Researcher: A methionine on a strand, with helices nearby, marks this site on an EthD domain-containing protein from Branchiibius. We start with an 83-residue minibinder.

Target: MHRITVVYEQPTSVDEFEEHYANTHVDLVKSLPGLRRFTTSHPRGLGGEKTPYFVAELWFDDEAALNAALTSPQMAAAGKDAATLPADMTMYLAEVVEQ

Starting binder: MIEKDFLIDDDNLFAVIQAEDGEFIYVRYSAKKKSLKAGNTSKNVVFEPGSVYEFRVGNYIVDAEFFRTEKGEKALRVRIRKQ

Predicted structure:
Amino acid sequence: MHRITVVYEQPTSVDEFEEHYANTHVDLVKSLPGLRRFTTSHPRGLGGEKTPYFVAELWFDDEAALNAALTSPQMAAAGKDAATLPADMTMYLAEVVEQ
Amino acid sequence: MIEKDFLIDDDNLFAVIQAEDGEFIYVRYSAKKKSLKAGNTSKNVVFEPGSVYEFRVGNYIVDAEFFRTEKGEKALRVRIRKQ
């Protein structure tokens, strides 16, 4: 499987972030072509390293499916909406290998 | 060199461009945040037709130009070239 990970840093407004994400952003992500699984989490740190505020993980069957989603109009809409959230974000792409 | 134009809808843009070697480069614009980002580098910007911003992203130079289409729509022209 292949995964997109979106890491959000501390929002300037937690209430605005949570309301917009839940009420608007989630549905845009769900419209992505080839999306197999979509999960979110509020991570907690271990041992004082920097901890992101919120993490989204999006799973696809293979690299071709991930690339098709990345270049889709649905991804353009979701990314545009994410840019309105009051938090900085970084995206990572990875092949997920089971151990 | 790769060049692509993107419409800026609702004063926001998220665009993904694949470079010649297959690497993905993304560009984000938000009027609310006054931010134009390429890769992990951000600049404080305001939409102004004709303004151009340069980013170094890995082995690439990314030039992003704000413009208006003939229909008056806000747009961003992205040019990607290898250093």

Modeller: Every structure and binding verdict here comes from computation rather than experiment. The start has no reliable predicted placement on the target. Each round is compared with the baseline, the best design so far.

Researcher: Were the binder to carry F24Y, how would it fare?

Modeller: Likely on par. Adding a hydroxyl to this strand residue leaves the placement unresolved.

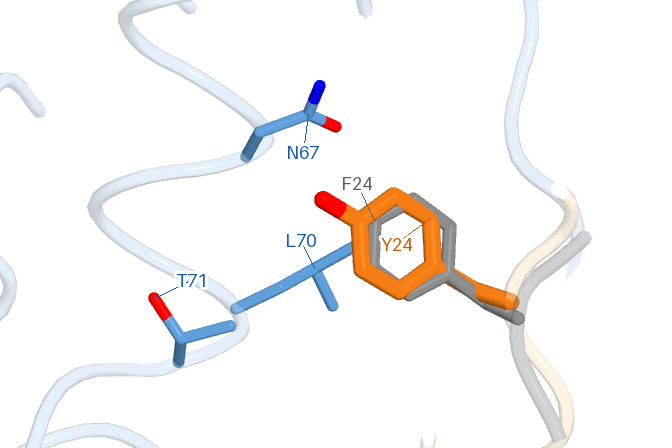
F24Y near target Asn67, Leu70 and Thr71, with the old side chain gray, the new orange and target residues blue. Throughout, dashed lines are the polar contacts of just the one model drawn; some don't hold up in repeat predictions, and the text doesn't count them.

Researcher: Does D9E strengthen, weaken or preserve binding?

Modeller: Preserves it, by this estimate. The loop acid gets longer, but the binder still has no settled position.

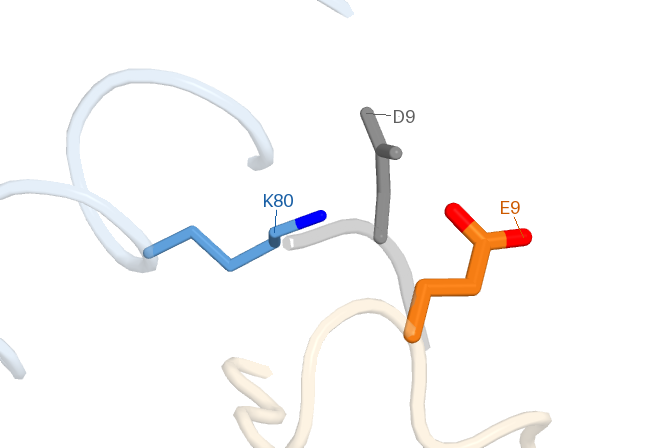
D9E with target Lys80.

Researcher: Is the binder improved by L13E with K32Y?

Modeller: It appears not; predicted binding worsens. A strand gains a charge and a loop loses one, but neither design docks reliably enough to show why that hurts.

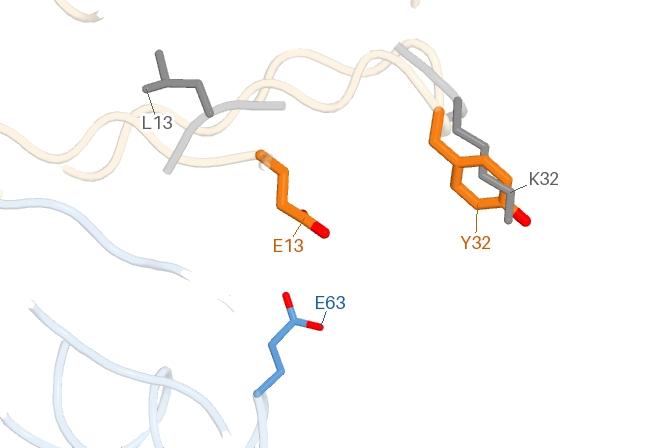
L13E and K32Y with target Glu63, the old binder overlaid on the new pose.

Researcher: How would you describe the impact of R28I with S51E?

Modeller: Strongly positive, most likely, and this becomes the baseline. The binder now docks, with strand residue Ile28 against target Ala83 and Met89, while Glu51, on another strand, makes no lasting contact. That greasy patch plausibly suits isoleucine better than charged arginine, though the paired swaps cannot be separated.

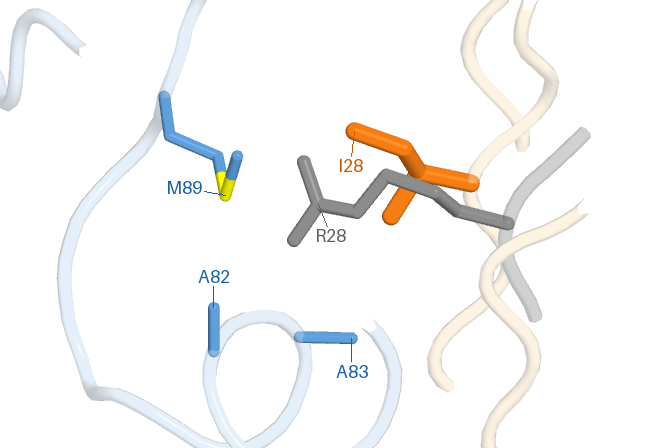
R28I with target Ala82, Ala83 and Met89.

Researcher: How would S35K fare against that baseline?

Modeller: Likely on par. The strand serine had no stable contact, and lysine forms a salt bridge with target Asp88. Exposed charge pairs often gain little because water already solvates both partners.

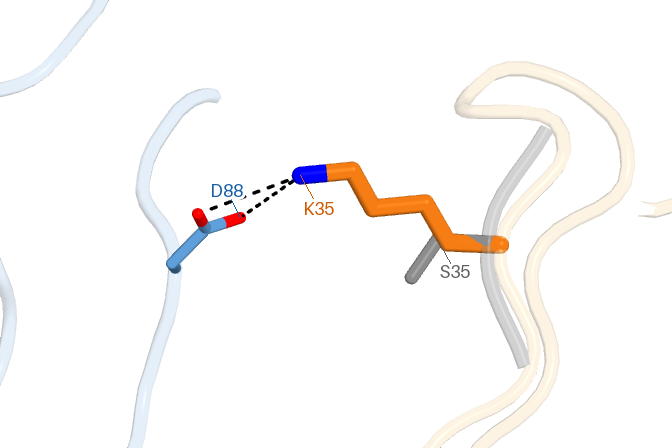
S35K with target Asp88.

Researcher: What is your estimate for T69N?

Modeller: Predicted binding is preserved. Neither threonine nor asparagine at this strand position engages the target.

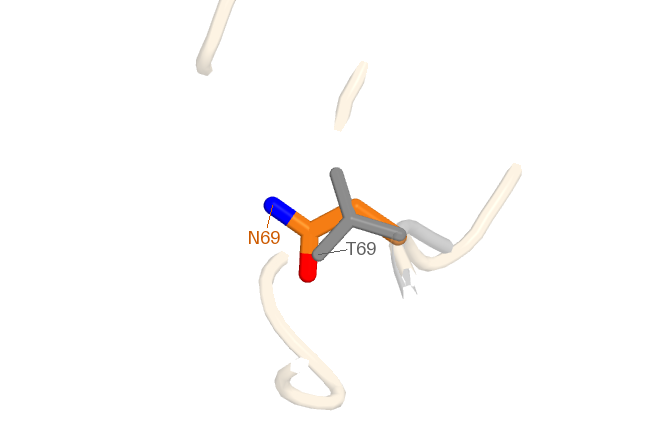
T69N, with no target residue close enough to draw.

Researcher: Do D9M and I28V together improve the binder?

Modeller: It appears not; predicted binding holds level. Binder Asp9 had a salt bridge to target Lys80, which methionine only grazes. The shorter Val28 keeps target Ala83 but loses Met89. Both losses seem tolerable.

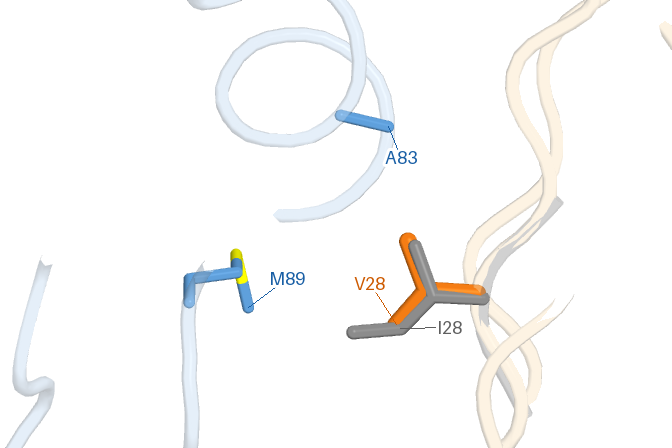
I28V with target Ala83 and Met89.

Researcher: What impact does F24S have?

Modeller: Negative, most likely. Binder Phe24 lies against target Asn67, Leu70, Thr71 and Leu93. Serine loses Thr71 and only brushes the rest, so the ring's broad nonpolar surface probably matters here.

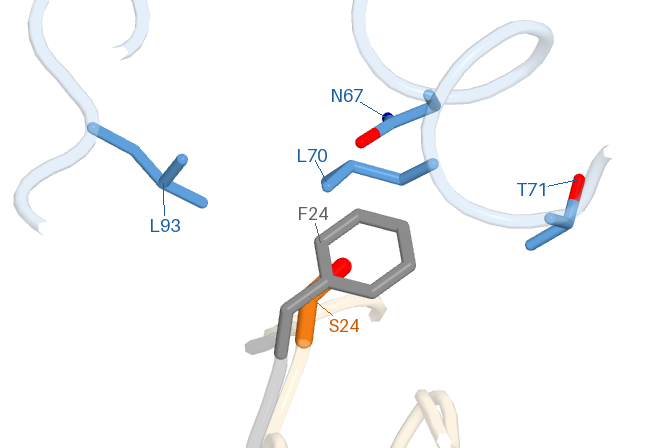
F24S with target Asn67, Leu70, Thr71 and Leu93.

Researcher: Were the current baseline to carry D9E, how would it fare?

Modeller: Likely the same. Glutamate keeps the charge, yet the salt bridge to target Lys80 fades to a glancing contact. Again, that bridge looks dispensable.

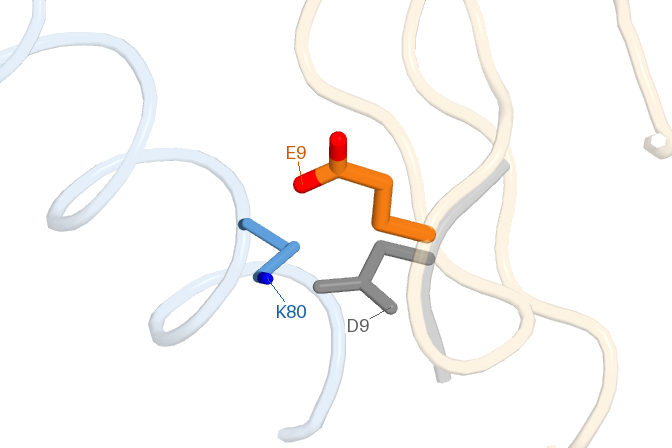
D9E with target Lys80.

Researcher: Do K33R and K37L together strengthen, weaken or preserve binding?

Modeller: They weaken it, by this estimate. Binder Lys33, in a loop, hydrogen-bonds to the backbone of target Ala83, Leu85 and Ala87. Arginine loses the Ala87 bond but adds packing on Pro86 and a salt bridge to Asp88. Binder Lys37, on a strand, hydrogen-bonds to target Thr90 and the Met89 backbone, whereas leucine's side chain cannot and merely skims Met89. Binder Asn40 gains packing on Thr90, apparently too little compensation. This round alone cannot assign the loss to either swap.

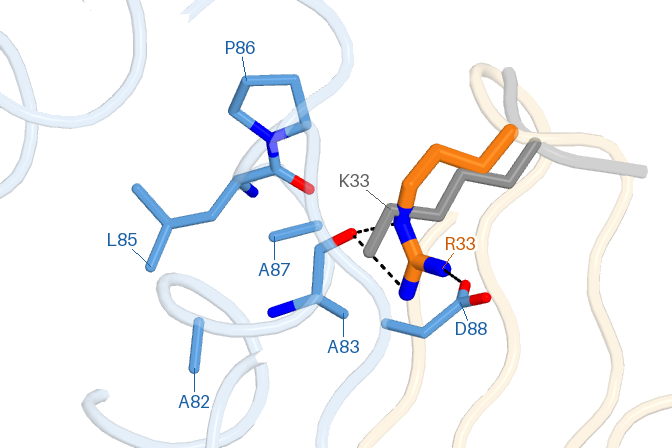
K33R with target Ala82, Ala83, Leu85, Pro86, Ala87 and Asp88.

Researcher: Is the binder improved by I2L?

Modeller: It appears not; the prediction holds steady. Both isomers, on the first strand, lack a lasting target contact.

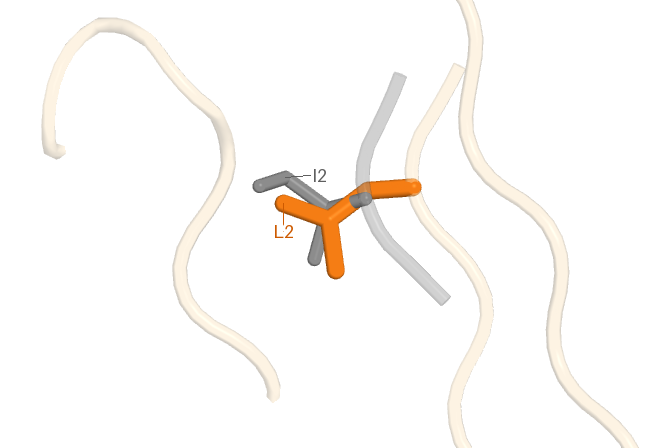
I2L, with no target residue close enough to draw.

Researcher: How would you describe the impact of K37R?

Modeller: Negligible, most likely. Arginine keeps the hydrogen bond to the target's Met89 backbone and rests against Thr90 instead of bonding to it. Unlike leucine, it remains a long donor, which may be what this position needs.

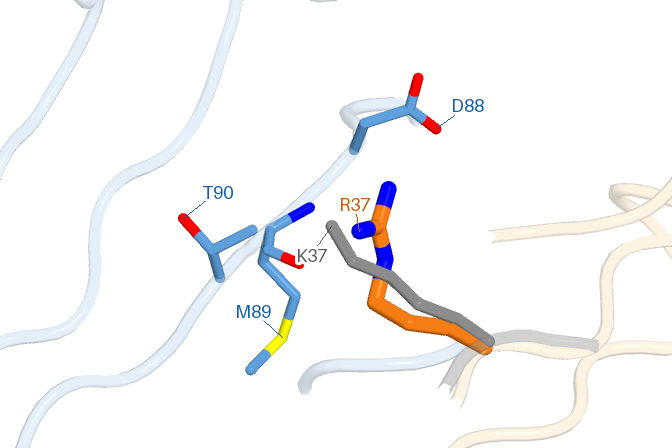
K37R with target Asp88, Met89 and Thr90.

Researcher: How would the binder fare with F14N?

Modeller: Likely far worse. Binder Phe14, on a strand, covers target Met75, Gly79 and Met91, and with asparagine the binder loses its reliable placement. Glycine leaves room on a helix surface, and a ring filling that space beside methionines probably anchors the interface as a small polar amide cannot.

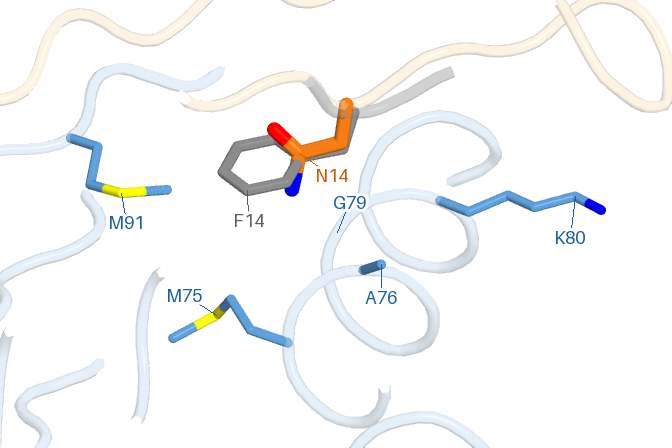
F14N with target Met75, Ala76, Gly79, Lys80 and Met91.

Researcher: What is your estimate for N12V?

Modeller: It strengthens predicted binding and joins the baseline. Binder Asn12 lay against target Lys80 and Thr84; valine keeps both and adds Ala83. Valine favors strands, and its methyl groups plausibly suit the alanine, the threonine's methyl and the lysine's hydrocarbon stem.

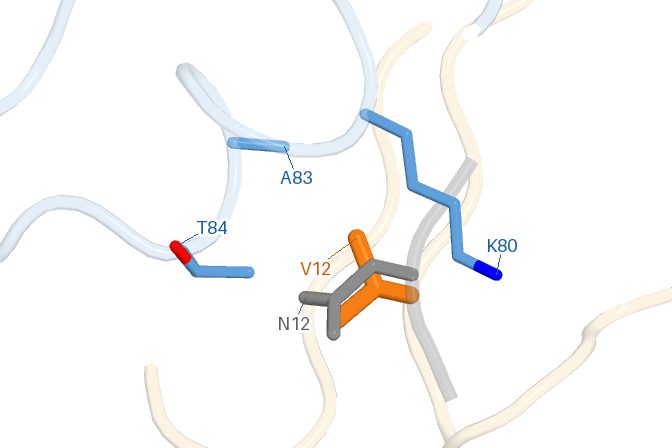
N12V with target Lys80, Ala83 and Thr84.

Researcher: Is the binder improved by I28M?

Modeller: It appears so in the prediction, and Met28 is carried forward. It touches target Ala83 and Met89 just as isoleucine did, but other contacts shift. Binder Asn40 gains a hydrogen bond to the target's Met91 backbone while binder Tyr26 loses one there. Binder Phe24 leaves Leu93, and binder Lys37 loses its bond to Thr90. Flexible methionine may let the surfaces settle better, though the contacts alone don't explain the gain.

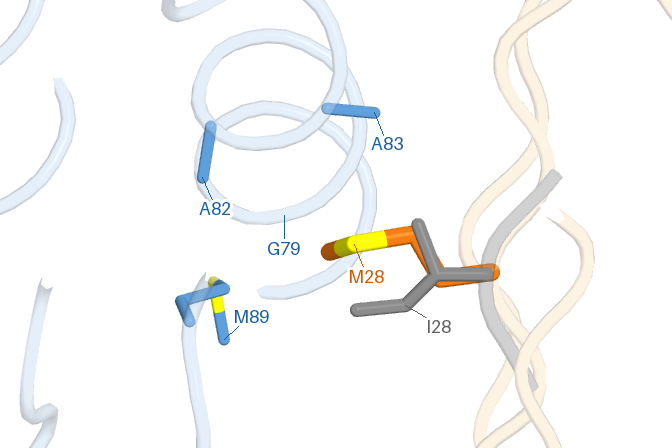
I28M with target Gly79, Ala82, Ala83 and Met89.

Researcher: What impact does Y60K have?

Modeller: Negligible, most likely. Ring or charge, this strand position stays out of the interface.

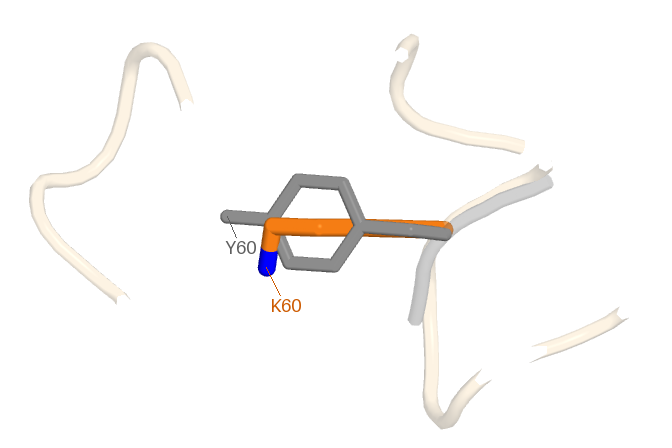
Y60K, with no target residue close enough to draw.

Researcher: Were the binder to carry T41V and E54T, how would it fare?

Modeller: Likely on par. Both are strand positions without a persistent target contact before or after.

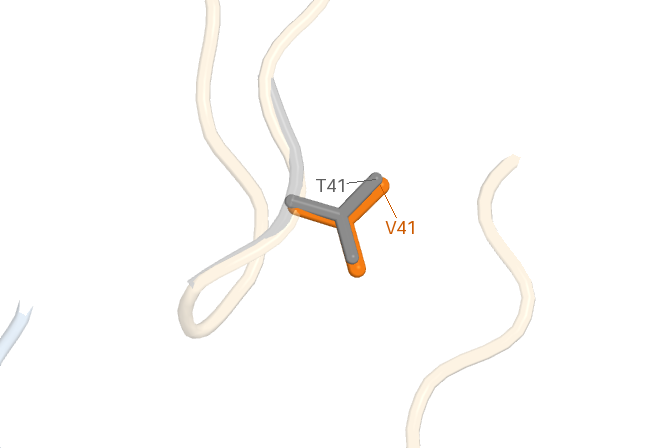
T41V, with no target residue close enough to draw.

Researcher: Does K33R alone strengthen, weaken or preserve binding?

Modeller: Preserves it, by this estimate. Lysine's hydrogen bonds to the backbone of target Ala83, Leu85 and Ala87 give way to packing along Pro86, Ala87 and Asp88, plus a salt bridge to Asp88. That apparently even trade points to K37L as the problem in the earlier pair, although the baseline has since changed.

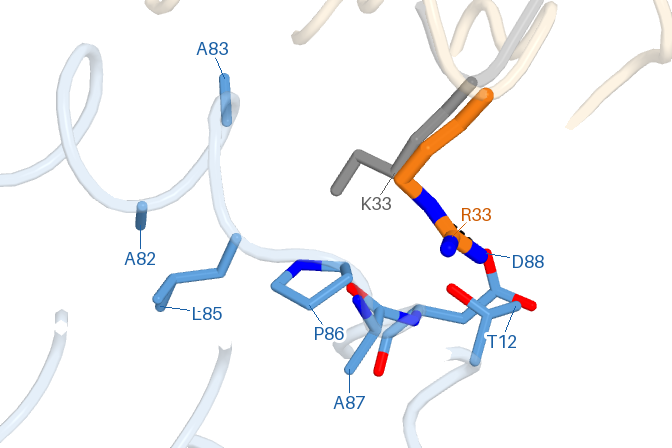
K33R with target Thr12, Ala82, Ala83, Leu85, Pro86, Ala87 and Asp88.

Researcher: Is the binder improved by N40Q?

Modeller: It appears not; predicted binding worsens sharply. Binder Asn40, in a loop, rests on target Thr90 and hydrogen-bonds to the Met91 backbone. Glutamine keeps the packing but loses the bond. Its extra methylene probably puts the amide out of position for a backbone partner that has little freedom to follow.

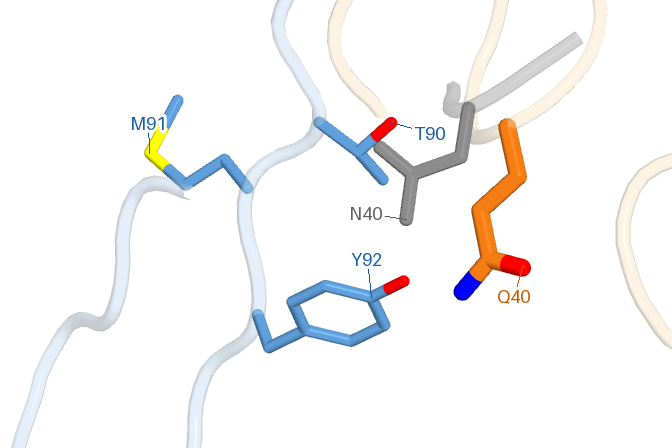
N40Q with target Thr90, Met91 and Tyr92.

Researcher: Which design is best overall?

Modeller: The one carrying N12V, R28M and S51E. It has a well-defined modelled interface and is predicted to bind far better than the start.

Final binder: MIEKDFLIDDDVLFAVIQAEDGEFIYVMYSAKKKSLKAGNTSKNVVFEPGEVYEFRVGNYIVDAEFFRTEKGEKALRVRIRKQ

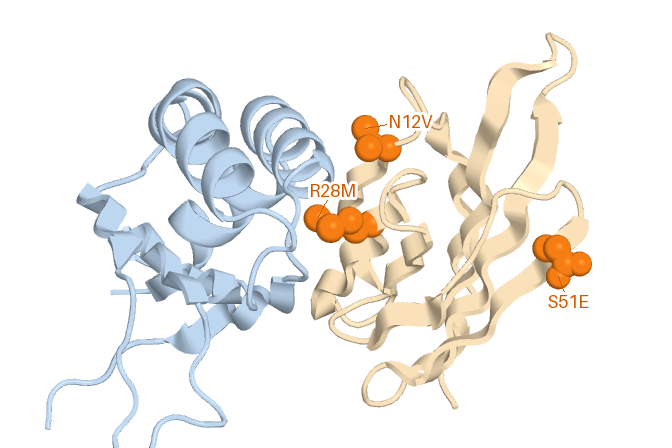
The final complex, with the target pale blue, the binder pale orange and side chains that differ from the start as orange spheres.

Researcher: What does this target want from a binder?

Modeller: The predictions favor nonpolar strand residues laid across its helices and neighboring strand. Binder Phe14 covers target Gly79 and Met91, and binder Phe24 covers Asn67, Leu70 and Thr71; both positions seem to need a large hydrophobic side chain. Valine is favored at binder position 12, against target Lys80 and Ala83, and methionine at 28, against Ala83 and Met89. Binder Val16 and Tyr26 add packing on target Leu70 and Met91 respectively, though neither was varied.

They also favor polar groups that reach the target's backbone: asparagine at binder position 40 for Met91, and lysine or arginine at 37 for Met89. Either basic residue serves at binder position 33, beside the target's loop. Binder Asp10 and Lys32 pair with target Lys80 and Glu16, but neither was changed alone, and salt bridges gained or lost at binder positions 35 and 9 make little predicted difference.

The predictions argue against small polar replacements for either phenylalanine, against lengthening Asn40, and probably against leucine at 37 or arginine at 28. Swaps confined to positions that don't touch the target offer no predicted gain.